# Shaping a nanobody to an acidic site on a bacterial RNA-binding protein

A surface that mixes carboxylates with nonpolar side chains poses a chemical dilemma: a binder must cover the nonpolar groups without stripping water from charges it cannot compensate. The site examined here, on an RNA-binding protein from the Terrabacteria group, placed an acidic loop beside short helices bearing methionine and tyrosine.

Target sequence, possibly one domain of the protein: MNENTIYEMSLNNSPFNLIKLGSKTVELRLNDDKRKALKEGDYIKFTNLETQEQILVEVIKLNVFPDFKTLYTKYDPIAMGYTETDIVDYRDMEAYFSSDKQKQYGVLAIEIHLEREIKYGK

Starting nanobody: QVQLQESGGGLVQPGGSLRLSCIASGRTLSNFNVGWFRQVPGKERTFVSGIRMSDGSTYYVNSVKGRFTISRDRAKNTVYLQMNSLKPEDTAVYYCAARLPPGGDYYWGQGTQVTVSS

Here is the predicted structure of the unmutated complex.
Amino acid sequence: MNENTIYEMSLNNSPFNLIKLGSKTVELRLNDDKRKALKEGDYIKFTNLETQEQILVEVIKLNVFPDFKTLYTKYDPIAMGYTETDIVDYRDMEAYFSSDKQKQYGVLAIEIHLEREIKYGK
Amino acid sequence: QVQLQESGGGLVQPGGSLRLSCIASGRTLSNFNVGWFRQVPGKERTFVSGIRMSDGSTYYVNSVKGRFTISRDRAKNTVYLQMNSLKPEDTAVYYCAARLPPGGDYYWGQGTQVTVSS
Repeated sequence: MNENTIYEMSLNNSPFNLIKLGSKTVELRLNDDKRKALKEGDYIKFTNLETQEQILVEVIKLNVFPDFKTLYTKYDPIAMGYTETDIVDYRDMEAYFSSDKQKQYGVLAIEIHLEREIKYGK
Repeated sequence: QVQLQESGGGLVQPGGSLRLSCIASGRTLSNFNVGWFRQVPGKERTFVSGIRMSDGSTYYVNSVKGRFTISRDRAKNTVYLQMNSLKPEDTAVYYCAARLPPGGDYYWGQGTQVTVSS
């Protein structure tokens, strides 16, 4: 299968801009049914929840883990969207995804590369 | 959305102490990372100390270790910075900041002035 799909997802302003800057290269999600459909080479169109600005990224690699504790051992915190001033702890992800949901679905590291910024009608 | 309000700044002699408070409203800080930053005119804001609200783990830059203590009161939605053995080099505007890393945005207070001078 040679077709690539464009998925739509949303980000807060900080992680969105970190992707544009090139420091954030890994997005973190549950490996729920919608995410299980992702394939390497697919695209994600991220919408900035504050500004409504959009970017297109390519999915470079997909890695599934049983939990964020394990995932955090494999990636640089800066790549995941942490800043130098943050205290890093895998339990931070419980504010986004409950531990019950993490156990139910597993967790997903989506390695991404910025393809382009999107303008209206383009 | 989170609003942060610092207080406790002022003028103090070298060797003195001050206690800064950062009170949050709008949301409970229960899972936030909260930090103190300071800024001298003409320079970039620099990190001083931080605390994870969920479990109370703390971090300090080397220049303040042993002199400054960050703490929290989860019931009051408040973070404190106890500053002891103050030096003229500690003179700055001190800012409180909070976020839910790695995916959350930063919320900043407006700052409180600390001046250490004889």

Residues were numbered sequentially along each chain, not by an antibody convention. All structures, and every verdict on binding, came from computation rather than measurement.

In the starting model, the binder's third complementarity-determining region (CDR3) lay against target Tyr82, Met93 and Tyr96, while CDR2 faced target Asp89, Arg91 and Asp92. Each trial introduced substitutions into the current lead, the best binder up to that point.

## CDR3 and its neighbours

The first trial, S57M+R99N+P102Y, replaced a serine that grazed target Ile87, an arginine salt-bridged to target Asp86, and a proline resting on target Gly81, Tyr82 and Met93. The variant was predicted to bind far worse, and the starting design was retained. No reliable complex emerged. Loss of the ion pair or of proline's backbone constraint could have been responsible.

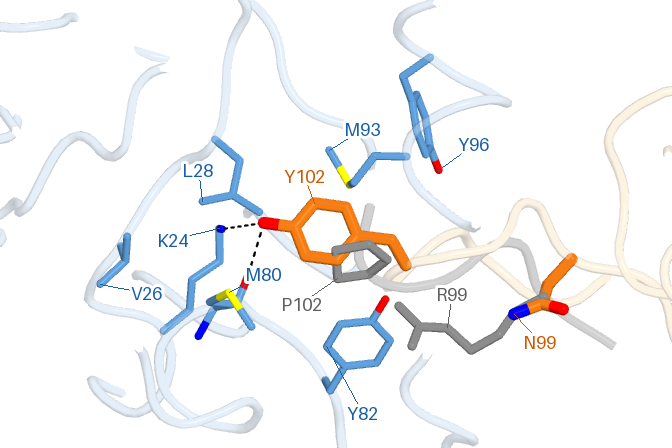
P102Y and R99N near target Met80, Tyr82 and Met93, with old side chains gray, new ones orange and target residues blue. Only one of the repeated predictions is pictured each time, with dashes for its possible hydrogen bonds; the text goes by what most predictions agree on, which may be fewer bonds.

Binder Leu100 lay against target Ala95 and Tyr96, with a backbone hydrogen bond to the latter. Carrying L100M, the binder was essentially unchanged in predicted binding, so leucine stayed. Methionine reproduced these contacts, and binder Tyr106 gained a hydrogen bond to target Asp86. The two similarly sized nonpolar side chains appeared interchangeable.

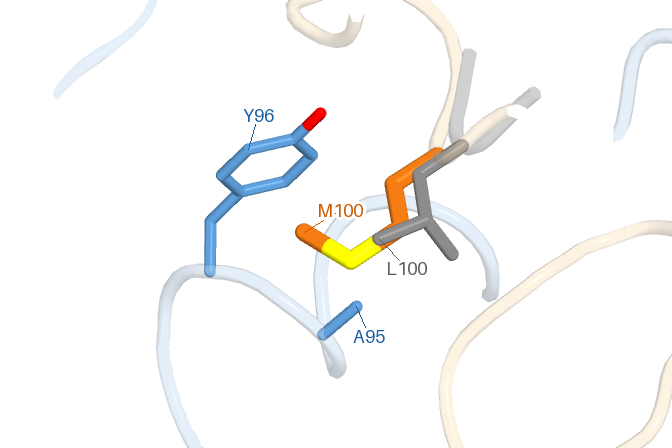
L100M beside target Ala95 and Tyr96.

N31Y+P101G+D105V altered an asparagine at the edge of target Ala95, a proline against target Tyr82 and Asp86, and an aspartate hydrogen-bonded to the target backbone at Asn13 and Ser14. After these substitutions, the binder was expected to bind far more loosely and was discarded. It could not be placed with confidence, perhaps because glycine loosened CDR3 or because valine's side chain cannot accept hydrogen bonds.

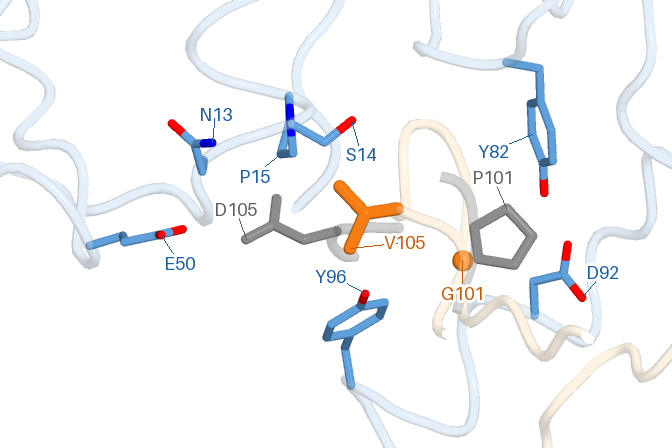
D105V and P101G with target Asn13, Ser14 and Tyr82.

The next trial, P101W, changed only the proline that met target Tyr82 and Asp86. This substitution severely hurt computed binding and was not kept. The geometry of the complex became uncertain, suggesting that the position needed proline's rigidity, its compactness, or both.

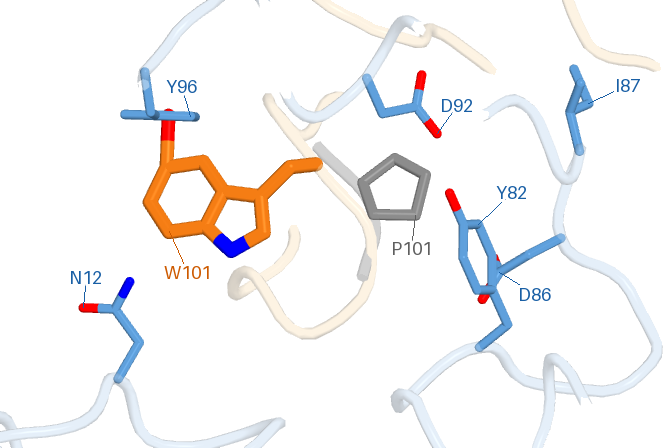
P101W among target Tyr82, Asp86, Asp92 and Tyr96.

In N31K+Y59K+L100S, the original asparagine only brushed target Ala95, the tyrosine had no persistent partner, and the leucine covered target Ala95 and Tyr96. Given these substitutions, the variant was expected to far surpass the current lead in binding, and it took over. Binder Lys31 settled against target Ala95, Lys59 contacted target Ile87 and hydrogen-bonded to the backbone of Glu84, and Ser100 preserved the backbone bond to target Tyr96. Added positive charge plausibly suited the acidic surface, although no substitution was isolated.

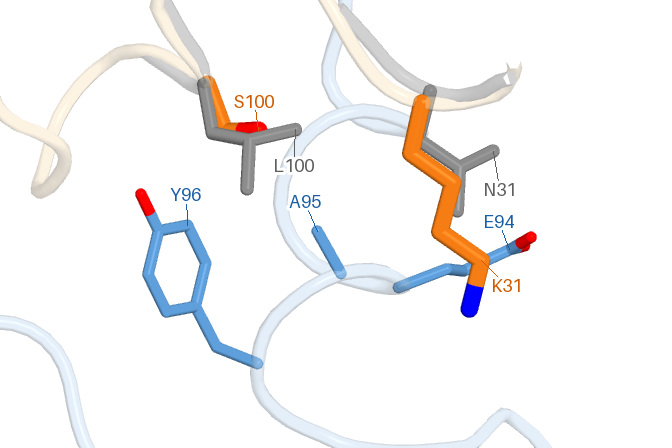
L100S and N31K beside target Glu94, Ala95 and Tyr96.

P102G+D105I+Y106N removed the proline on target Gly81, Tyr82 and Met93, the aspartate bonded to target Asn13 and Ser14, and a tyrosine now hydrogen-bonded to target Thr85. The variant bound far worse in the prediction and was dropped. Without a dependable bound structure, greater loop flexibility could not be distinguished from lost polar contacts as the cause.

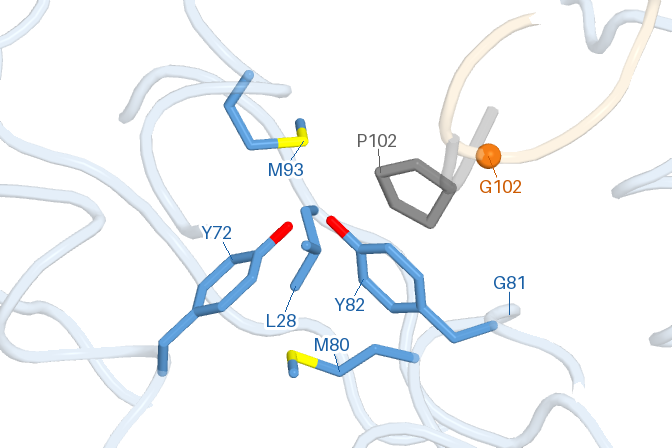
P102G with target Gly81, Tyr82 and Met93.

Y106W alone replaced the tyrosine bonded to target Thr85. With it, the binder was about level with the current lead in modelled binding, and tyrosine was retained. Tryptophan merely skimmed target Thr83, Thr85 and Asp86, implying that the lost hydrogen bond had contributed little.

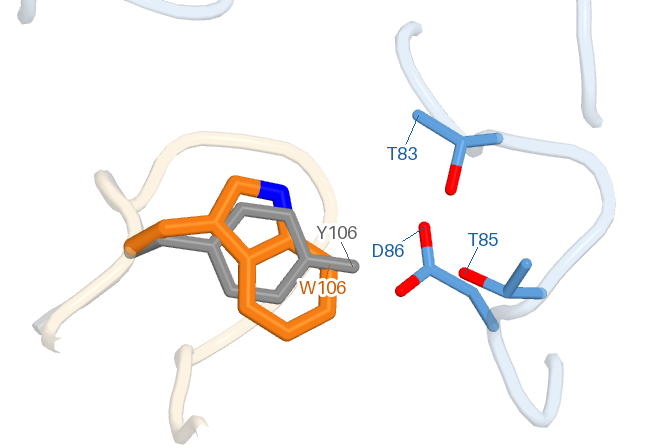
Y106W near target Thr83, Thr85 and Asp86.

## The CDR3 tip and the charged face of CDR2

R52D+S100Q+G103W changed an arginine salt-bridged to target Asp89 and Asp92, a serine on target Tyr96, and a glycine whose backbone bonded to target Asn12 and Tyr96. Afterwards the binder was predicted to bind tighter, and it became the current lead.

Binder Trp103 kept those backbone bonds, nestled among target Pro15, Leu28, Met93, Tyr96 and Phe97, and hydrogen-bonded to the backbone of target Met80. Binder Gln100 reached target Ala95, whereas Asp52 faced the arginine's former partners with a like charge. Burial of the indole, a broad nonpolar ring system with an NH donor, may have outweighed that repulsion, but the contributions were not separated.

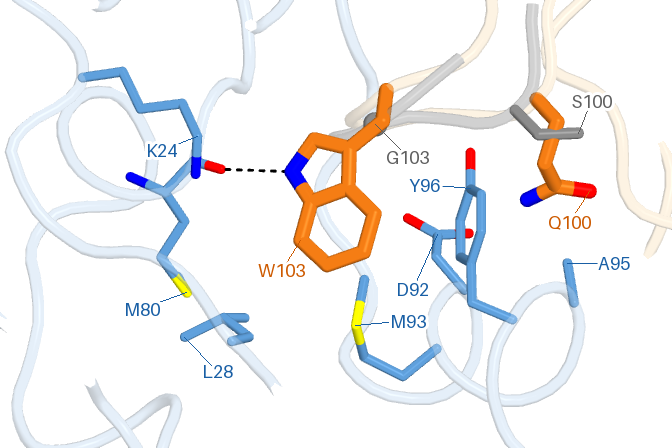
G103W and S100Q with target Leu28, Met80, Met93, Ala95 and Tyr96.

T58I+R99Q+P102N involved a threonine marginally touching target Ile87, the arginine paired with target Asp86, and the proline on target Gly81, Tyr82 and Met93. The combination greatly hurt predicted binding and was rejected. As in the first trial, replacing binder Arg99 and Pro102 together left no credible complex, possibly because neutral amides supplied neither charge nor rigidity.

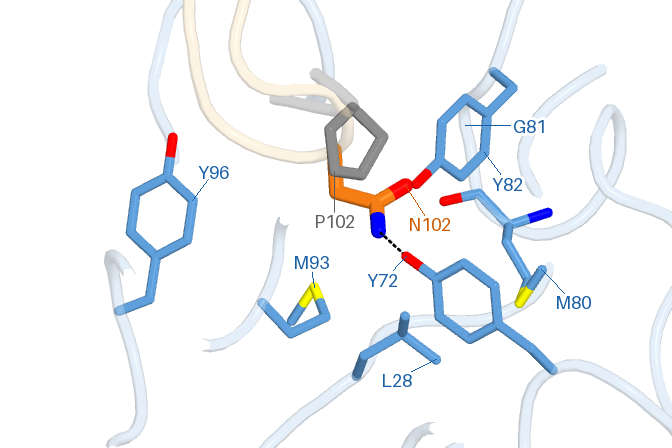
P102N among target Gly81, Tyr82 and Met93.

D52Y+R99K+D105Q exchanged the aspartate near target Asp89 and Asp92, the arginine paired with target Asp86, and the aspartate bonded to the backbone of target Ser14. The variant was expected to fall short of the current lead in binding and was set aside. Binder Tyr52 hydrogen-bonded to target Asp92 and Lys99 preserved the salt bridge, but Gln105 found no stable partner, and binder residues 100 to 102 lost some earlier packing. These CDR3 losses may have exceeded any benefit of relieving repulsion.

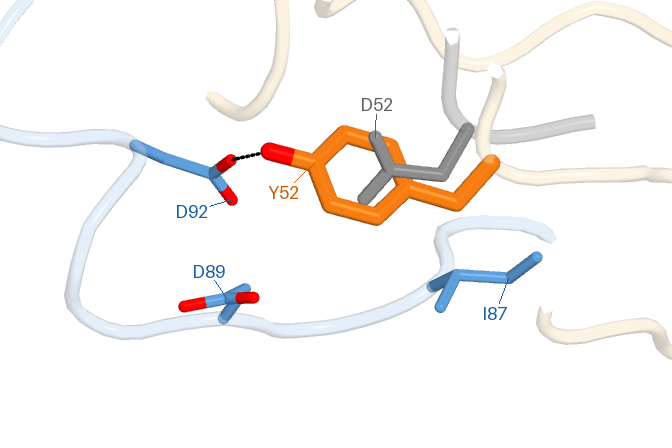
D52Y beside target Ile87, Asp89 and Asp92.

K59N+P102V+W103V replaced the lysine bonded to the target backbone at Glu84 and Asp86, the proline against target Tyr82, and the tryptophan in the target's nonpolar pocket. This variant was computed to bind far worse and was not adopted. No trustworthy arrangement was found; the shorter side chains at 59 and 103 may have failed to reach their partners.

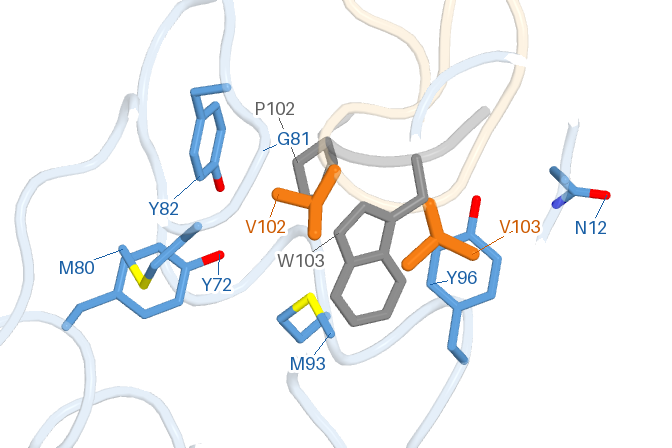
W103V and P102V with target Met80, Tyr82, Met93 and Tyr96.

Q100V+P102V+W103M altered the same proline and tryptophan, along with the glutamine on target Ala95 and Tyr96. Carrying these, the binder was strongly impaired in predicted binding, and the current lead stood. Binder Val102 retained proline's partners and Val100 still met target Tyr96. Binder Met103 lay against target Tyr96 and Phe97 but lacked the contacts with Pro15, Leu28, Met80 and Met93, making an underfilled pocket a plausible cause.

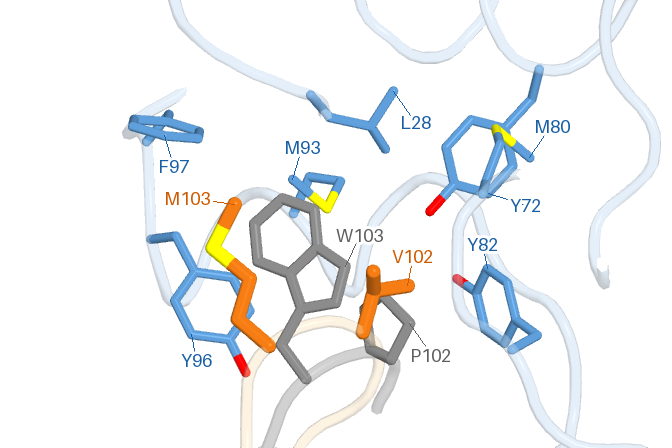
W103M and P102V among target Leu28, Tyr82, Met93, Tyr96 and Phe97.

## Along the acidic loop

K31R+K59Y+R99Y changed a lysine now salt-bridged to target Glu94, the lysine bonded to the acidic loop's backbone, and the arginine paired with target Asp86. After this, the binder was expected to bind much more loosely and was abandoned. Its placement was unreliable, but removing two positive charges opposite the acidic loop offered a reasonable explanation.

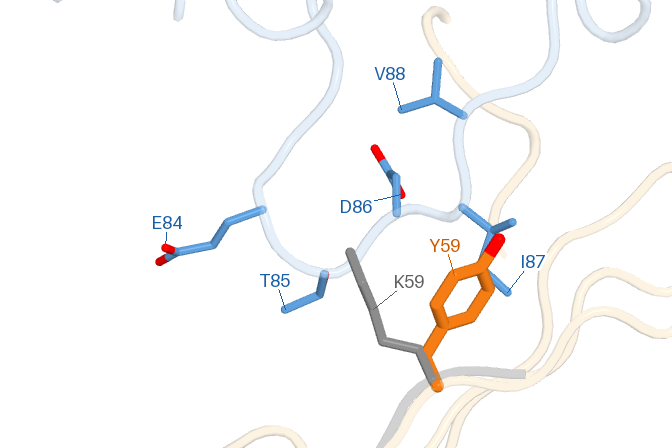
K59Y, laid onto the earlier design's pose, beside target Glu84, Asp86 and Ile87.

I51V+K59D+P102I affected an isoleucine scarcely reaching target Ile87, the lysine bonded to target Glu84 and Asp86, and the proline on target Gly81, Tyr82 and Met93. The change sharply hurt modelled binding and was not retained. No convincing complex formed. Aspartate cannot donate lysine's hydrogen bonds and would probably repel the loop, although losing the proline might also have sufficed.

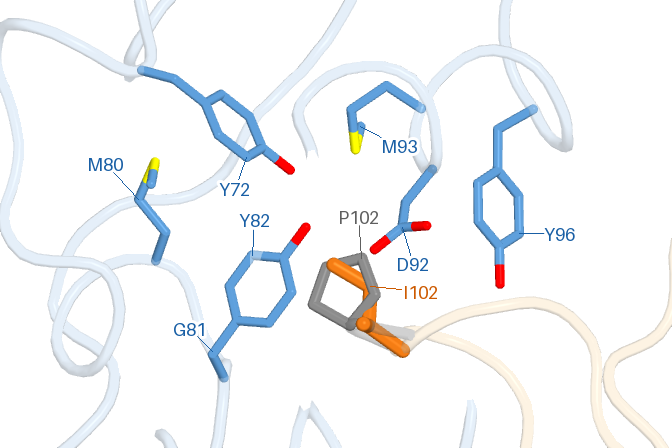
P102I with target Gly81, Tyr82 and Met93.

In I51W+D55N+S57L, the isoleucine and serine had only grazed target Ile87, while the aspartate paired with target Arg91 close to Asp89. The variant was expected to bind less well than the current lead, which remained in place. Binder Asn55 hydrogen-bonded to target Asp89, Leu57 leaned on target Ile87, and Trp51 stayed peripheral. These contacts apparently did not repay the loss of the salt bridge and of binder Pro101's contact with target Asp92.

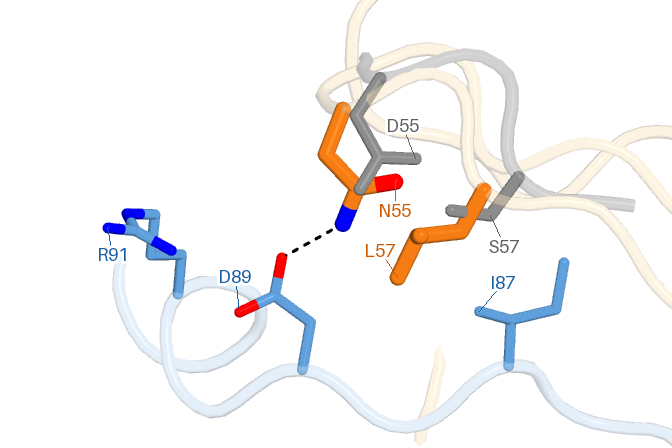
D55N and S57L near target Ile87, Asp89 and Arg91.

## Around the target helix from Arg91 to Tyr96

Q100V+W103M+D105G replaced the glutamine on target Ala95 and Tyr96, the pocket tryptophan, and the aspartate bonded to target Ser14. The variant was predicted to bind far worse and was discarded. Binder Val100 held target Tyr96, Gly105 made only glancing contact, and Met103 packed against just Met93 and Tyr96 of the target. With binder Pro102 intact this time, poor pocket filling again seemed likely, though Q100V accompanied W103M in both trials.

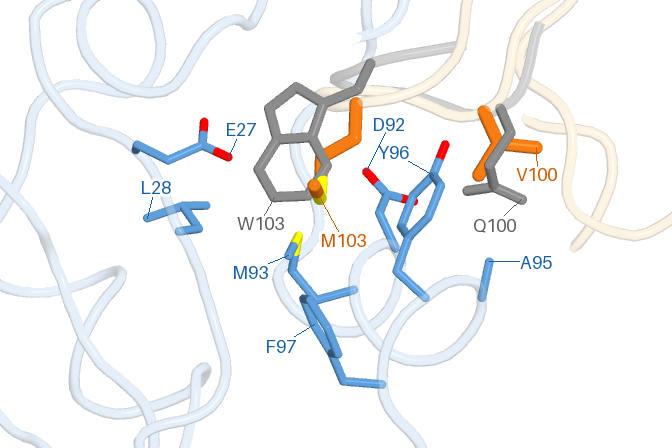
W103M and Q100V with target Leu28, Met93, Ala95 and Tyr96.

Q100I+P101H+D105Y changed that same glutamine and aspartate, together with the proline touching target Tyr82, Asp86 and Asp92. So substituted, the binder was greatly impaired in computed binding and was not carried forward. Its position on the target was unresolved, as after every other replacement of binder Pro101, consistent with a structural role for that proline.

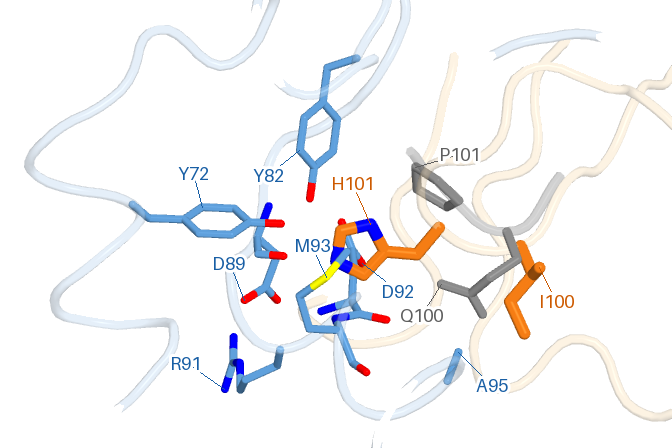
P101H and Q100I, laid onto the earlier design's pose, near target Tyr82, Asp92 and Ala95.

K31Y exchanged only the CDR1 lysine salt-bridged to target Glu94. After this substitution, the binder was predicted to bind tighter and became the current lead. Binder Tyr31 lay against target Arg91 and Glu94, where covering their aliphatic portions with a ring was probably worth more than an exposed ion pair. Tyrosine had also appeared here in the third trial, whose loss therefore more likely arose from P101G or D105V.

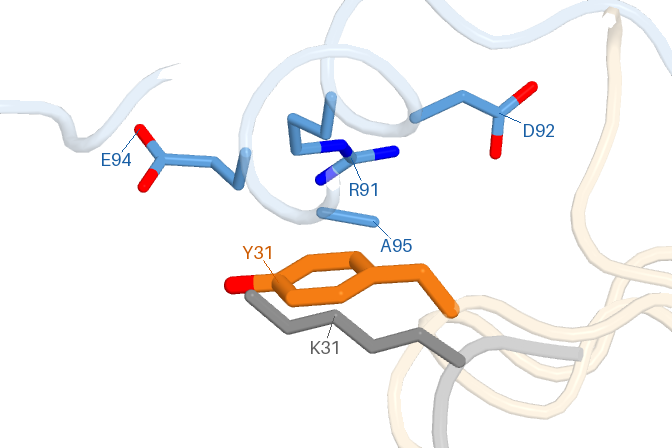
K31Y beside target Arg91, Asp92, Glu94 and Ala95.

## The interface as a whole

The best design overall carried N31Y+R52D+Y59K+L100Q+G103W. It was predicted to bind far better than the starting nanobody, through a confidently modelled interface.

Final sequence: QVQLQESGGGLVQPGGSLRLSCIASGRTLSYFNVGWFRQVPGKERTFVSGIDMSDGSTKYVNSVKGRFTISRDRAKNTVYLQMNSLKPEDTAVYYCAARQPPWGDYYWGQGTQVTVSS

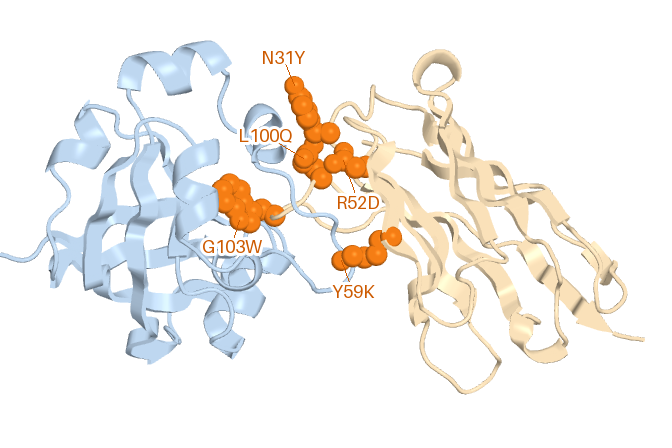
The final complex, with the target pale blue, the binder pale orange and side chains differing from the start as orange spheres.

The predictions favored a binder whose CDR3 kept prolines at 101 and 102, hydrogen-bonded through its backbone to target Tyr96, and filled the neighbouring nonpolar pocket with tryptophan at 103. Around this core, they favored positive side chains at 59 and 99 facing the acidic loop, aspartate at 55 opposite target Arg91, and tyrosine at 31 against the helix. Aspartate at 105 also seemed worth keeping, although its final contacts did not explain why. Position 100 accepted several side chains, and 106 accepted either aromatic residue examined.

The predictions disfavored variants that replaced either proline, shrank the tryptophan, or removed positive charge opposite the acidic loop. Only positions 31, 100, 101 and 106 were tested singly, so the other preferences remained inferences from combined substitutions.